# An antibody Fv against the kinase RsbW

The target was RsbW, a serine/threonine-protein kinase from Granulicella rosea, or possibly one domain of it. The site spanned a set of strands and their neighbouring loops.

Target sequence: MVGMQLNPATIRLQPALDDLVRLVDAVESFAAEHGLRPADAHALTLAAEELFANTVKHSQPPAGYVEFTLGLADGVVTAVYIDDGAPFDPTARAAPDTTLPAELRPIGGLGIYFIQRTMQSFAYERLDGRNVLRFTRKLA

Starting heavy and light variable domains: VH: QVQLVQSGAEVKKPGASVKVSCKASGYIFELDFIHWVRQAPGQGLEYMGWIYALNGSTNYAQKFQGRVTMTRDTSISTVYMEVRRLRSDDTAVYYCATKFNNGFVWGQGTLVTVSS VL: DIVMTQSPSSLSASVGDRVTITCRASQNIGNYLHWYQHEPGKAPKLLIYASSNLHGGVTSRFSGSGSGTDFTLTISTLQPEDFATYYCLQGDSSPYTFGGGTKVDIK

The predicted pose of the binder on its target:
């Protein structure tokens, strides 16, 4: 039975840079298990890394954990990223002003912006004292 | 397309229970948080709670603690919301909703009428 | 649960008026306050998310401001299609809670 059932994979992480390798390995293992194209695997890894970096850098008080879940069904990957850090909604940031020439656009806000443009959906909720981010990527 | 389709209208007597279903399509239901909101006639919107489809965890607004139960059946991409010990002031349209990007996608609503 | 106190509960205004609606939270909710427009028989429509961000496709006549406990929705130049009921929703702590609503009627 191939590609018919969702088997979500969850990893729990400490919100510290030492665990970034474990996050990347989890995404790469998921990508290998499901035969994802390199571009899709890369997009998922970049999204996960950006969210994890935000948790590590911006949590005051520090988050106690990160929980990351990936699932695949019907050619769509869904990811749920959860941390228990202070409220932080990355989707509430202003989009870069793309009417400016490229050399004048702000550089520092592009990570989340690229997630929003490369994923089919990207949603934030604050649930039960946790930041919950859910995104989807339709595979080619 | 993300869609939420709810069960049909119900008429109940005081003291009975009602169970409203909400079937999801167009996305991975198992990794979704489903919210419930109601609106009584002539009244404002009232948030009831949420369920996480992955593990069935729930959180209920204080007003509904002890009377509301949310469950799910992942094999048919469906959540259920049950209100027990119905009173006439539970007459309302009940909505399920899920967050998609910056806003909610809403079910069509289910009218529950509680009358003797 | 976080109590959202919305005022006024209703108001009458003319086309072209500037309308201001407020919400006060019972505790600090940062900027996690959303504004919805609701017309009878329809699902609520998102206007402003996270206090001040205009939802895509919503006219710039709507703006939001505030953080912490006090929030404001402003309609700069009221139009006929803006006569509806408006709700704030706090998204900081579950269970989420709505304000009591503000009905904007034509004068």
């Amino acid at each position: 039975m191939v590609g018919m059932q969702l088997n979500p994979a969850t990893i729990r992480l400490q919100p510290a840079l030492d665990d970034l390798v474990r996050l990347v390995d989890a995404v790469e293992s998921f990508a290998a298990e499901h035969g994802l194209r390199p571009a899709d695997a890369h997009a998922l890894t970049l999204a996960a890394e950006e969210l994890f970096a935000n948790t590590v850098k911006h949590s005051q008080p520090p988050a106690g954990y990160v929980e990351f879940t990936l699932g695949l069904a019907d050619g769509v990957v869904t990811a749920v990223y959860i941390d228990d850090g202070a409220p932080f909604d990355p989707t509430a940031r202003a989009a870069p002003d793309t009417t400016l020439p490229a050399e004048l656009r702000p550089i520092g806000g592009l990570g989340i912006y690229f997630i929003q443009r490369t994923m089919q959906s990207f949603a934030y909720e604050r649930l039960d004292g946790r930041n919950v981010l859910r995104f989807t990527r339709k595979l080619a | 397309q993300v869609q939420l389709v709810q069960s049909g209208a119900e008429v109940k007597k005081p003291g009975a229970s009602v169970k409203v279903s909400c079937k999801a399509s167009g996305y991975i239901f198992e990794l979704d948080f489903i919210h419930w909101v109601r609106q009584a006639p002539g009244q404002g919107l009232e948030y009831m709670g949420w369920i996480y489809a992955l593990n069935g965890s729930t959180n209920y607004a204080q007003k509904f603690q002890g009377r509301v139960t949310m469950t799910r059946d992942t094999s048919i991409s469906t959540v259920y919301m049950e209100v027990r010990r119905l009173r006439s002031d539970d007459t309302a349209v009940y909505y399920c909703a899920t967050k998609f990007n910056n806003g909610f996608v809403w079910g069509q609503g289910t009218l529950v009428t509680v009358s003797s | 649960d976080i109590v959202m106190t919305q005022s006024p509960s209703s108001l009458s205004a003319s086309v072209g008026d500037r309308v201001t609606i407020t919400c006060r939270a019972s505790q600090n909710i940062g900027n996690y306050l959303h504004w919805y427009q609701h017309e009878p028989g329809k699902a609520p429509k998102l206007l402003i998310y996270a206090s001040s961000n205009l939802h895509g496709g919503v006219t710039s006549r709507f703006s939001g401001s505030g953080s912490g406990t006090d929030f404001t929705l402003t309609i700069s130049t009221l139009q006929p299609e803006d006569f509806a009921t408006y709700y704030c929703l706090q998204g900081d702590s579950s269970p989420y809670t709505f304000g009591g609503g503000t009905k904007v009627d034509i004068k």

Numbering is sequential along each chain; antibody residues are marked heavy or light, and unmarked ones belong to the target. All structures and binding effects came from computational prediction, and none was measured.

## The heavy and light loops around R126 and R134

Trial 1 was heavy K99E + light N53V + light D92Y. Heavy K99, in CDR-H3, had lain against A123 and E125, with backbone-mediated hydrogen bonds to Y124 and R134. Light N53 grazed A92, and light D92 grazed P87 and R126. The variant was predicted to lose much of its affinity. It could not be placed reliably, though putting an acid beside E125 was a plausible cause.

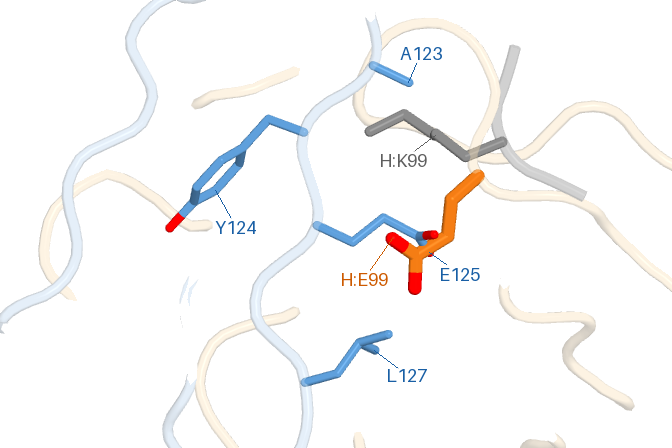
Heavy K99E overlaid on the earlier pose near A123, Y124 and E125, with the old side chain gray, the new one orange and target residues blue. In every panel, a dashed line is a polar contact in that particular model; the discussion ignores those that don't recur across predictions.

Trial 2 was heavy D32S + light Y32F. The aspartate had formed a salt bridge with R134, while the tyrosine rested on the P87–D89 loop and hydrogen-bonded to its backbone. The pair was expected to weaken binding. Serine hardly reached R134, and phenylalanine stayed against the loop but lacked the hydroxyl for those bonds. New contacts from heavy Y27 and heavy N102 apparently did not compensate.

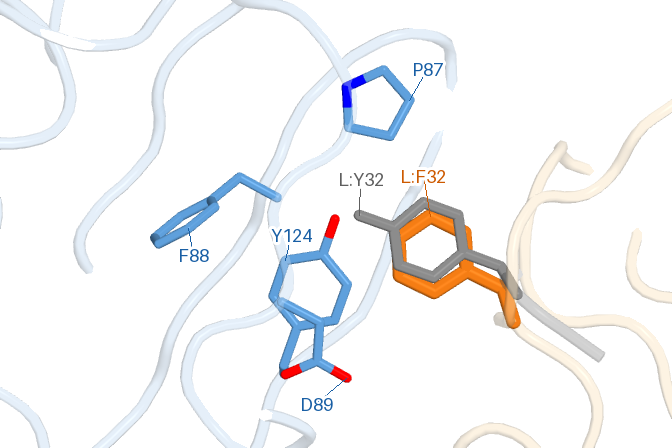
Light Y32F beside P87, F88, D89 and Y124.

Trial 3 was heavy E30N + heavy W50L + heavy L54N, replacing residues that touched L6, L127 and P8, respectively. Modelled with the target, this seemed a far weaker binder. No dependable pose emerged; losing nonpolar cover over L127 and P8 may have contributed.

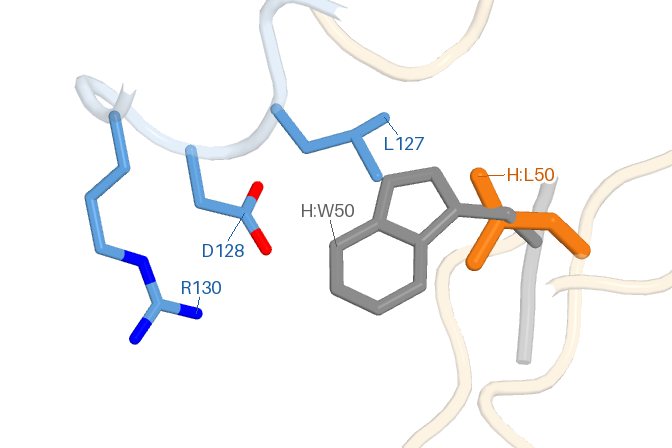
Heavy W50L near L127, D128 and R130.

Trial 4 was heavy D32S + heavy N102G + light D92E. Heavy D32 had paired with R134, whereas heavy N102 only brushed T91, and light D92 brushed P87 and R126. Predicted affinity fell steeply. The glycine and glutamate made only marginal contacts, and the salt bridge vanished again. That loss was a suspect, but the steeper fall than in trial 2 suggested that the accompanying changes also mattered.

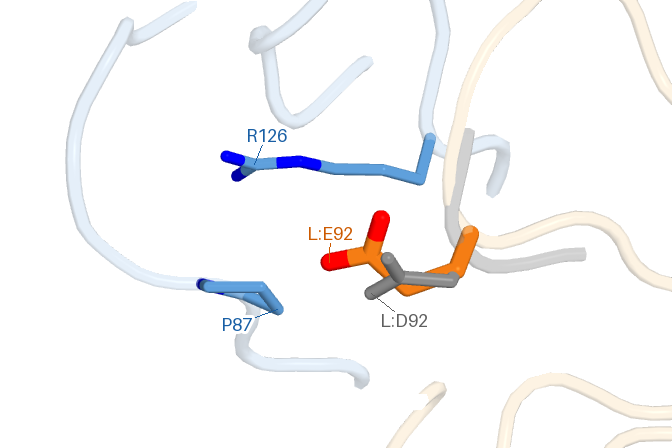
Light D92E near P87 and R126.

## The A73 patch and the CDR3 loops

Trial 5 was heavy I28V + heavy N102G. The isoleucine, in CDR-H1, had covered L6, L72, A73 and T78, and the asparagine had skimmed T91. These changes were expected to weaken binding. Valine reached only A73 and T78, and glycine had no lasting contact. Reduced coverage or a looser CDR-H3 could have been responsible.

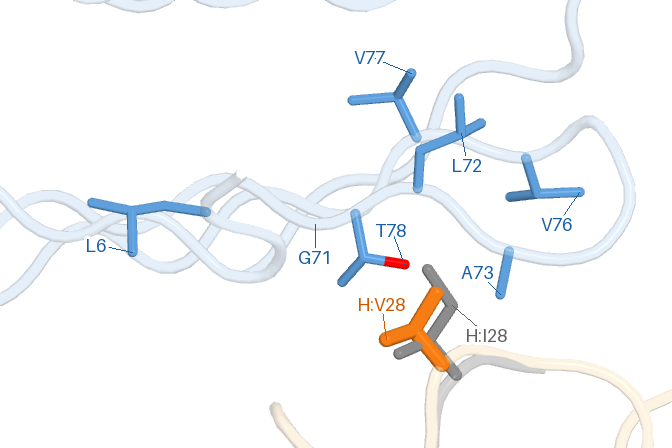
Heavy I28V among L6, L72, A73 and T78.

Trial 6 was heavy K99V + light Y96Q. The lysine had lain along A123–E125, and the tyrosine had touched L127 and bonded to the R126 backbone. The modelled complex suggested a much weaker binder. Valine kept E125 and the backbone bond to R134 but lost the Y124 bond, while glutamine merely grazed E125 and L127. Heavy N101 also let go of S121 and F122, so the hold on this strand seemed to loosen broadly.

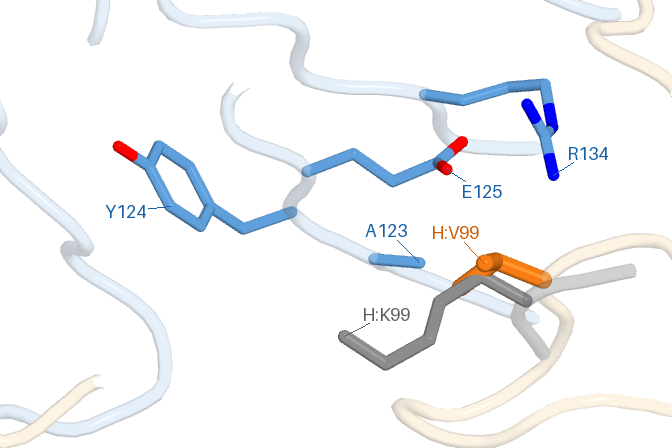
Heavy K99V near A123, Y124, E125 and R134.

Trial 7 was heavy N102V + light G91T, at CDR3 positions just touching T91 and R126, respectively. The variant gained predicted affinity and became the best design so far, so both changes were carried forward. Their contacts stayed marginal; elsewhere, heavy W50 picked up D128 and light S94 left L127. The contacts offered little explanation, although beta-branched residues might have steadied the loops.

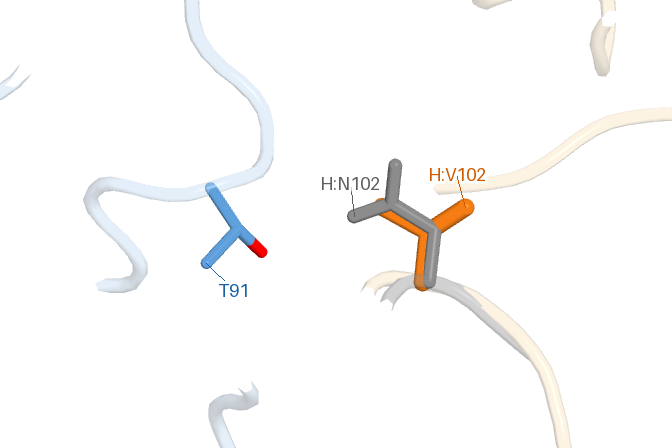
Heavy N102V beside T91.

## The strands from S121 to R134

Trial 8 was heavy F33L + heavy L54V. The phenylalanine had covered L127 and V132, and the leucine now only skimmed P8, T10 and T69. The pair was expected to weaken binding greatly. The leucine at heavy 33 met E125 instead, valine made no steady contact, and light Y96 and light S94 lost their holds on L127 and D128. The ring had probably helped organize this hydrophobic cluster.

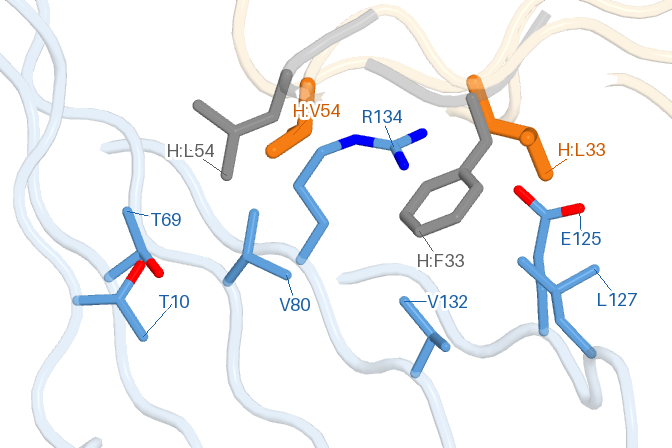
Heavy F33L and heavy L54V with T10, T69, E125, L127 and V132.

Trial 9 was heavy Y27N + heavy N101I. Heavy Y27 had no stable contact, while heavy N101 touched S121 and hydrogen-bonded to the F122 backbone. In the model, this seemed a weaker binder. Isoleucine kept S121 but could not supply that bond. The new asparagine brushed V76, T78 and R134, and neighbouring heavy I28 shifted from L72 and A73 to P8, so either loop could have been at fault.

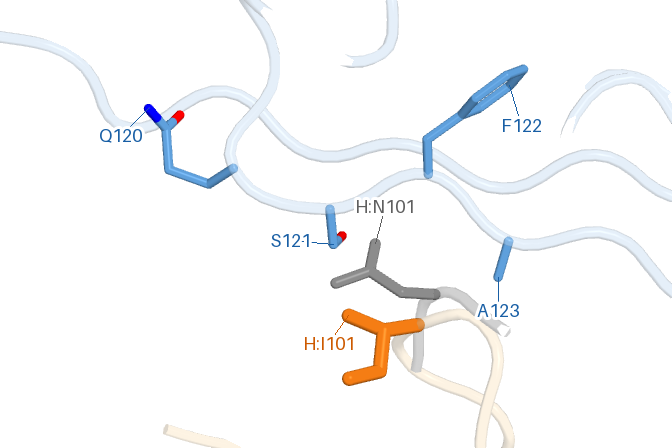
Heavy N101I beside S121, F122 and A123.

Trial 10 was heavy F33Y + light Y49R + light S94G. Heavy F33 had covered L127 and V132, framework residue light Y49 had grazed T91 and A92, and light S94 had bonded to the D128 backbone. The variant suffered a large predicted loss of affinity. Tyrosine preserved the ring contacts and arginine just reached T91, but glycine gave up the D128 bond. That was the clearest loss, though a hydroxyl in a nonpolar patch might also have been costly.

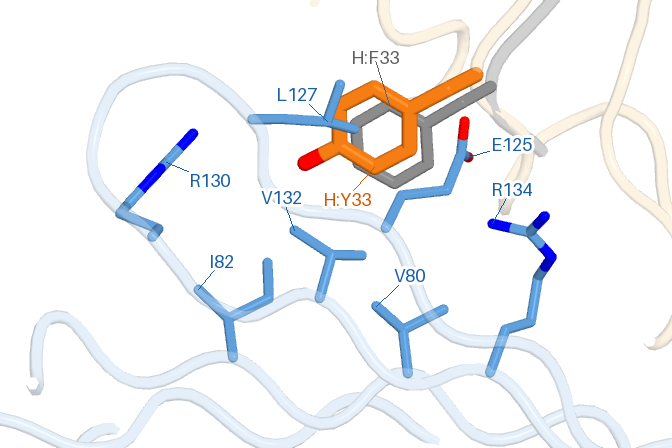
Heavy F33Y near L127, V132 and R134.

## The P8 patch and the surrounding loops

Trial 11 was heavy I28F + heavy E30L + heavy L54Y. At this stage heavy I28 lay against G71–A73 and T78, heavy E30 against P8, and heavy L54 loosely near P8, T10 and T69. The changes were expected to leave binding about as it was, and were not kept. Phenylalanine traded L72 for Q5 and P8, leucine stayed on P8, and tyrosine settled against P8 and T69 with a hydrogen bond to T10. The added contacts either mattered little or were offset.

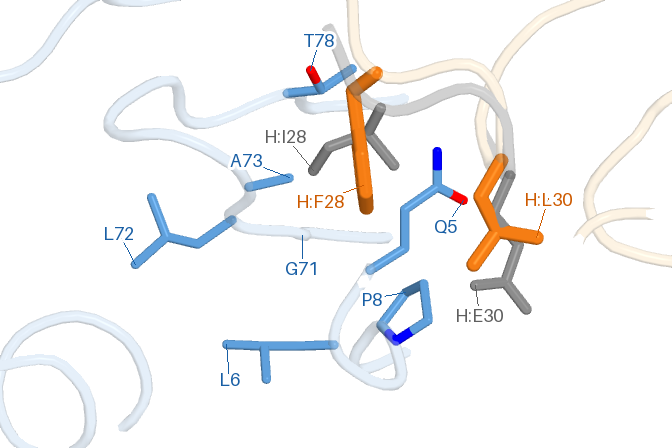
Heavy I28F and heavy E30L near Q5, P8, A73 and T78.

Trial 12 was heavy N101S + heavy F104P + light Y49R. Heavy N101 had engaged S121 and F122, heavy F104 had brushed E125, and light Y49 had brushed T91 and A92. Modelling pointed to a far weaker binder. The pose was too uncertain to interpret, but serine may have fallen short of F122, and proline may have distorted the base of CDR-H3.

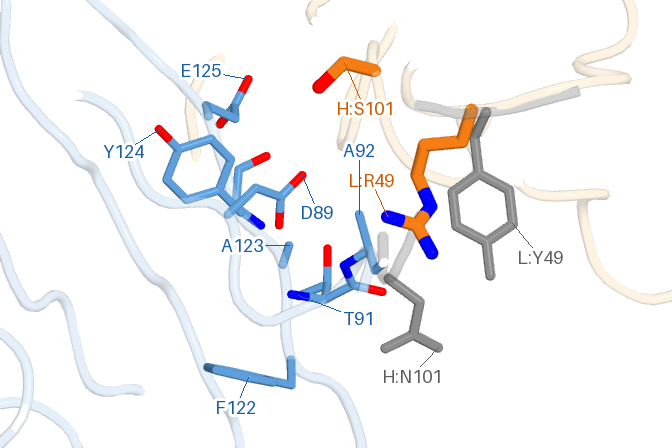
Heavy N101S and light Y49R overlaid on the earlier pose near T91, A92, F122 and A123.

Trial 13 was heavy L31W + light S94Y. The leucine had sat among P8, T69, T78 and V80, and the serine had bonded to the D128 backbone. Predicted affinity dropped sharply. No trustworthy complex resulted, perhaps because one or both large rings did not fit.

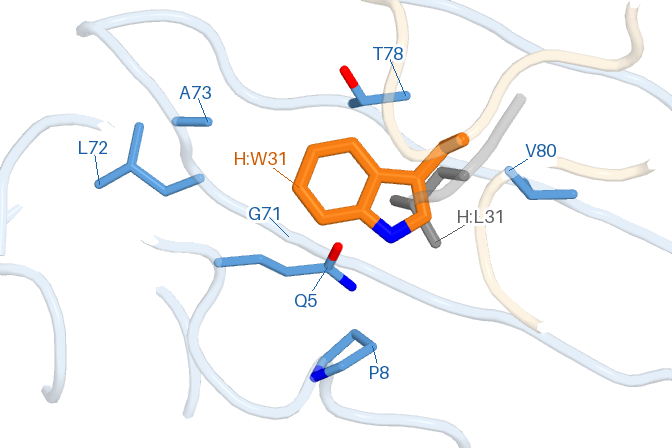
Heavy L31W among P8, T78 and V80.

Trial 14 was heavy I28N + heavy N101G + light Y96R. The original residues had contacted G71–A73 and T78, S121 and F122, and R126 and L127, respectively. The combination was expected to weaken binding severely. Asparagine and glycine retained only glancing contacts. Arginine formed a salt bridge with E125, which apparently could not make up for the lost packing and backbone bonds.

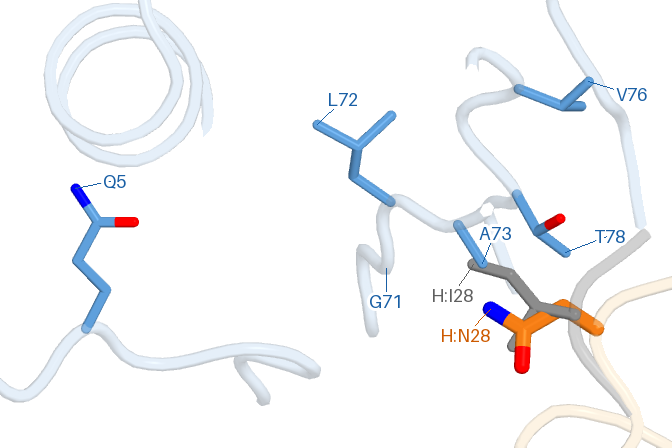
Heavy I28N near G71, L72, A73 and T78.

Trial 15 was heavy E30F + heavy L54Y + heavy S57E. Heavy E30 had touched P8, heavy L54 had skimmed P8, T10 and T69, and heavy S57 had no regular partner. Modelled with the target, this seemed a stronger binder, and it became the best design so far. Phenylalanine lay on P8, tyrosine repeated its trial 11 contacts, and glutamate formed a salt bridge with R130 despite the like charge of nearby D128. Since the tyrosine had appeared before without a net gain, the ring on proline or the salt bridge may have made the difference, but neither was tested alone.

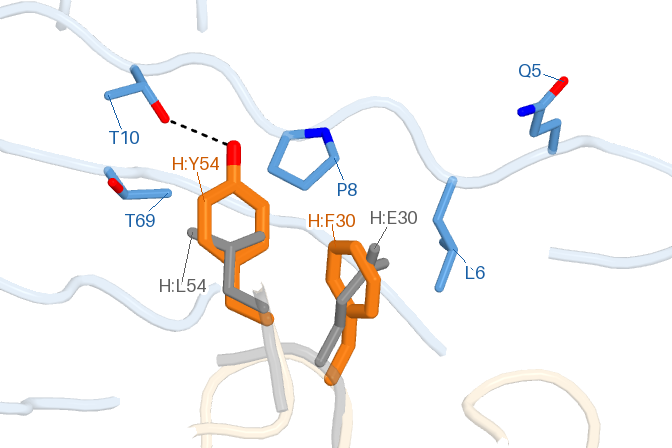
Heavy L54Y and heavy E30F around P8, T10 and T69.

Trial 16 was heavy L31R + heavy N101K. The leucine had rested on T69 and T78, and the asparagine had held S121 and the F122 backbone. The variant was predicted to lose much of its affinity. It found no convincing pose; long, charged side chains probably suited these uncharged contacts poorly.

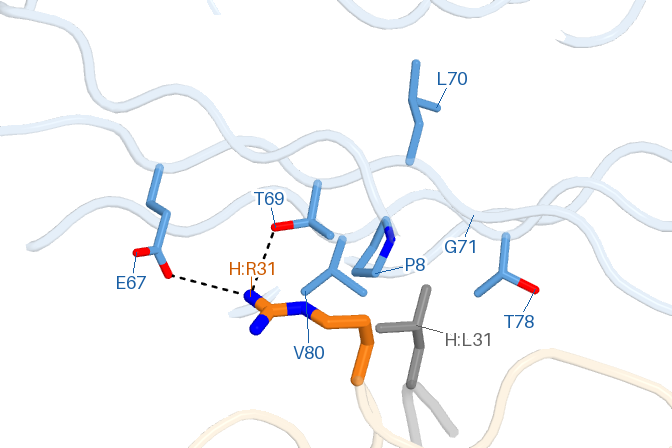
Heavy L31R near T69, T78 and V80.

## The whole interface

The best design overall came from trial 15 and carried heavy E30F + heavy L54Y + heavy S57E + heavy N102V + light G91T. Its interface was modelled confidently, and its predicted binding was far better than at the start.

Final sequences: VH: QVQLVQSGAEVKKPGASVKVSCKASGYIFFLDFIHWVRQAPGQGLEYMGWIYAYNGETNYAQKFQGRVTMTRDTSISTVYMEVRRLRSDDTAVYYCATKFNVGFVWGQGTLVTVSS VL: DIVMTQSPSSLSASVGDRVTITCRASQNIGNYLHWYQHEPGKAPKLLIYASSNLHGGVTSRFSGSGSGTDFTLTISTLQPEDFATYYCLQTDSSPYTFGGGTKVDIK

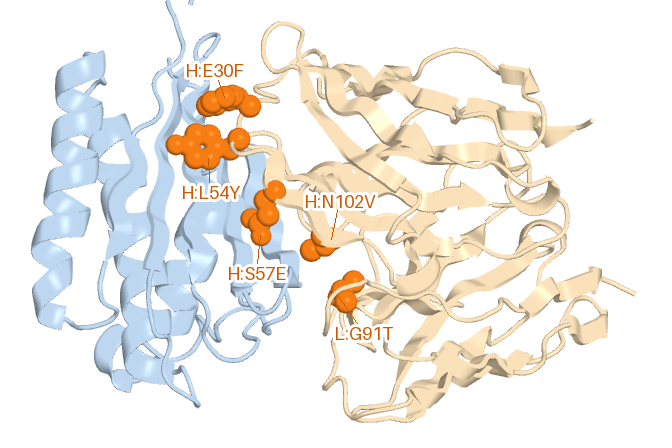
The final complex, with the target pale blue, the binder pale orange and side chains that differ from the start shown as orange spheres.

Every trial combined changes, so preferences at single positions remain inferences. The predictions favored keeping side chains that hydrogen-bond to the target's exposed backbone: heavy K99 to Y124, heavy N101 to F122, light Y32 to F88 and D89, light S94 to D128 and light Y96 to R126. They also favored an acid at heavy 32 facing R134, aromatic heavy F33 and heavy W50 over L127, and medium-sized aliphatic heavy I28 and heavy L31 on the A73 and T78 surface.

Predicted gains came at the margins, from rings at heavy 30 and heavy 54 around P8 together with an acid at heavy 57 near R130, and from the pairing of heavy V102 with light T91. The predictions argued against removing the backbone bonds, shrinking the rings over L127, putting an acid at heavy 99, or placing a bulky or charged residue at heavy 31.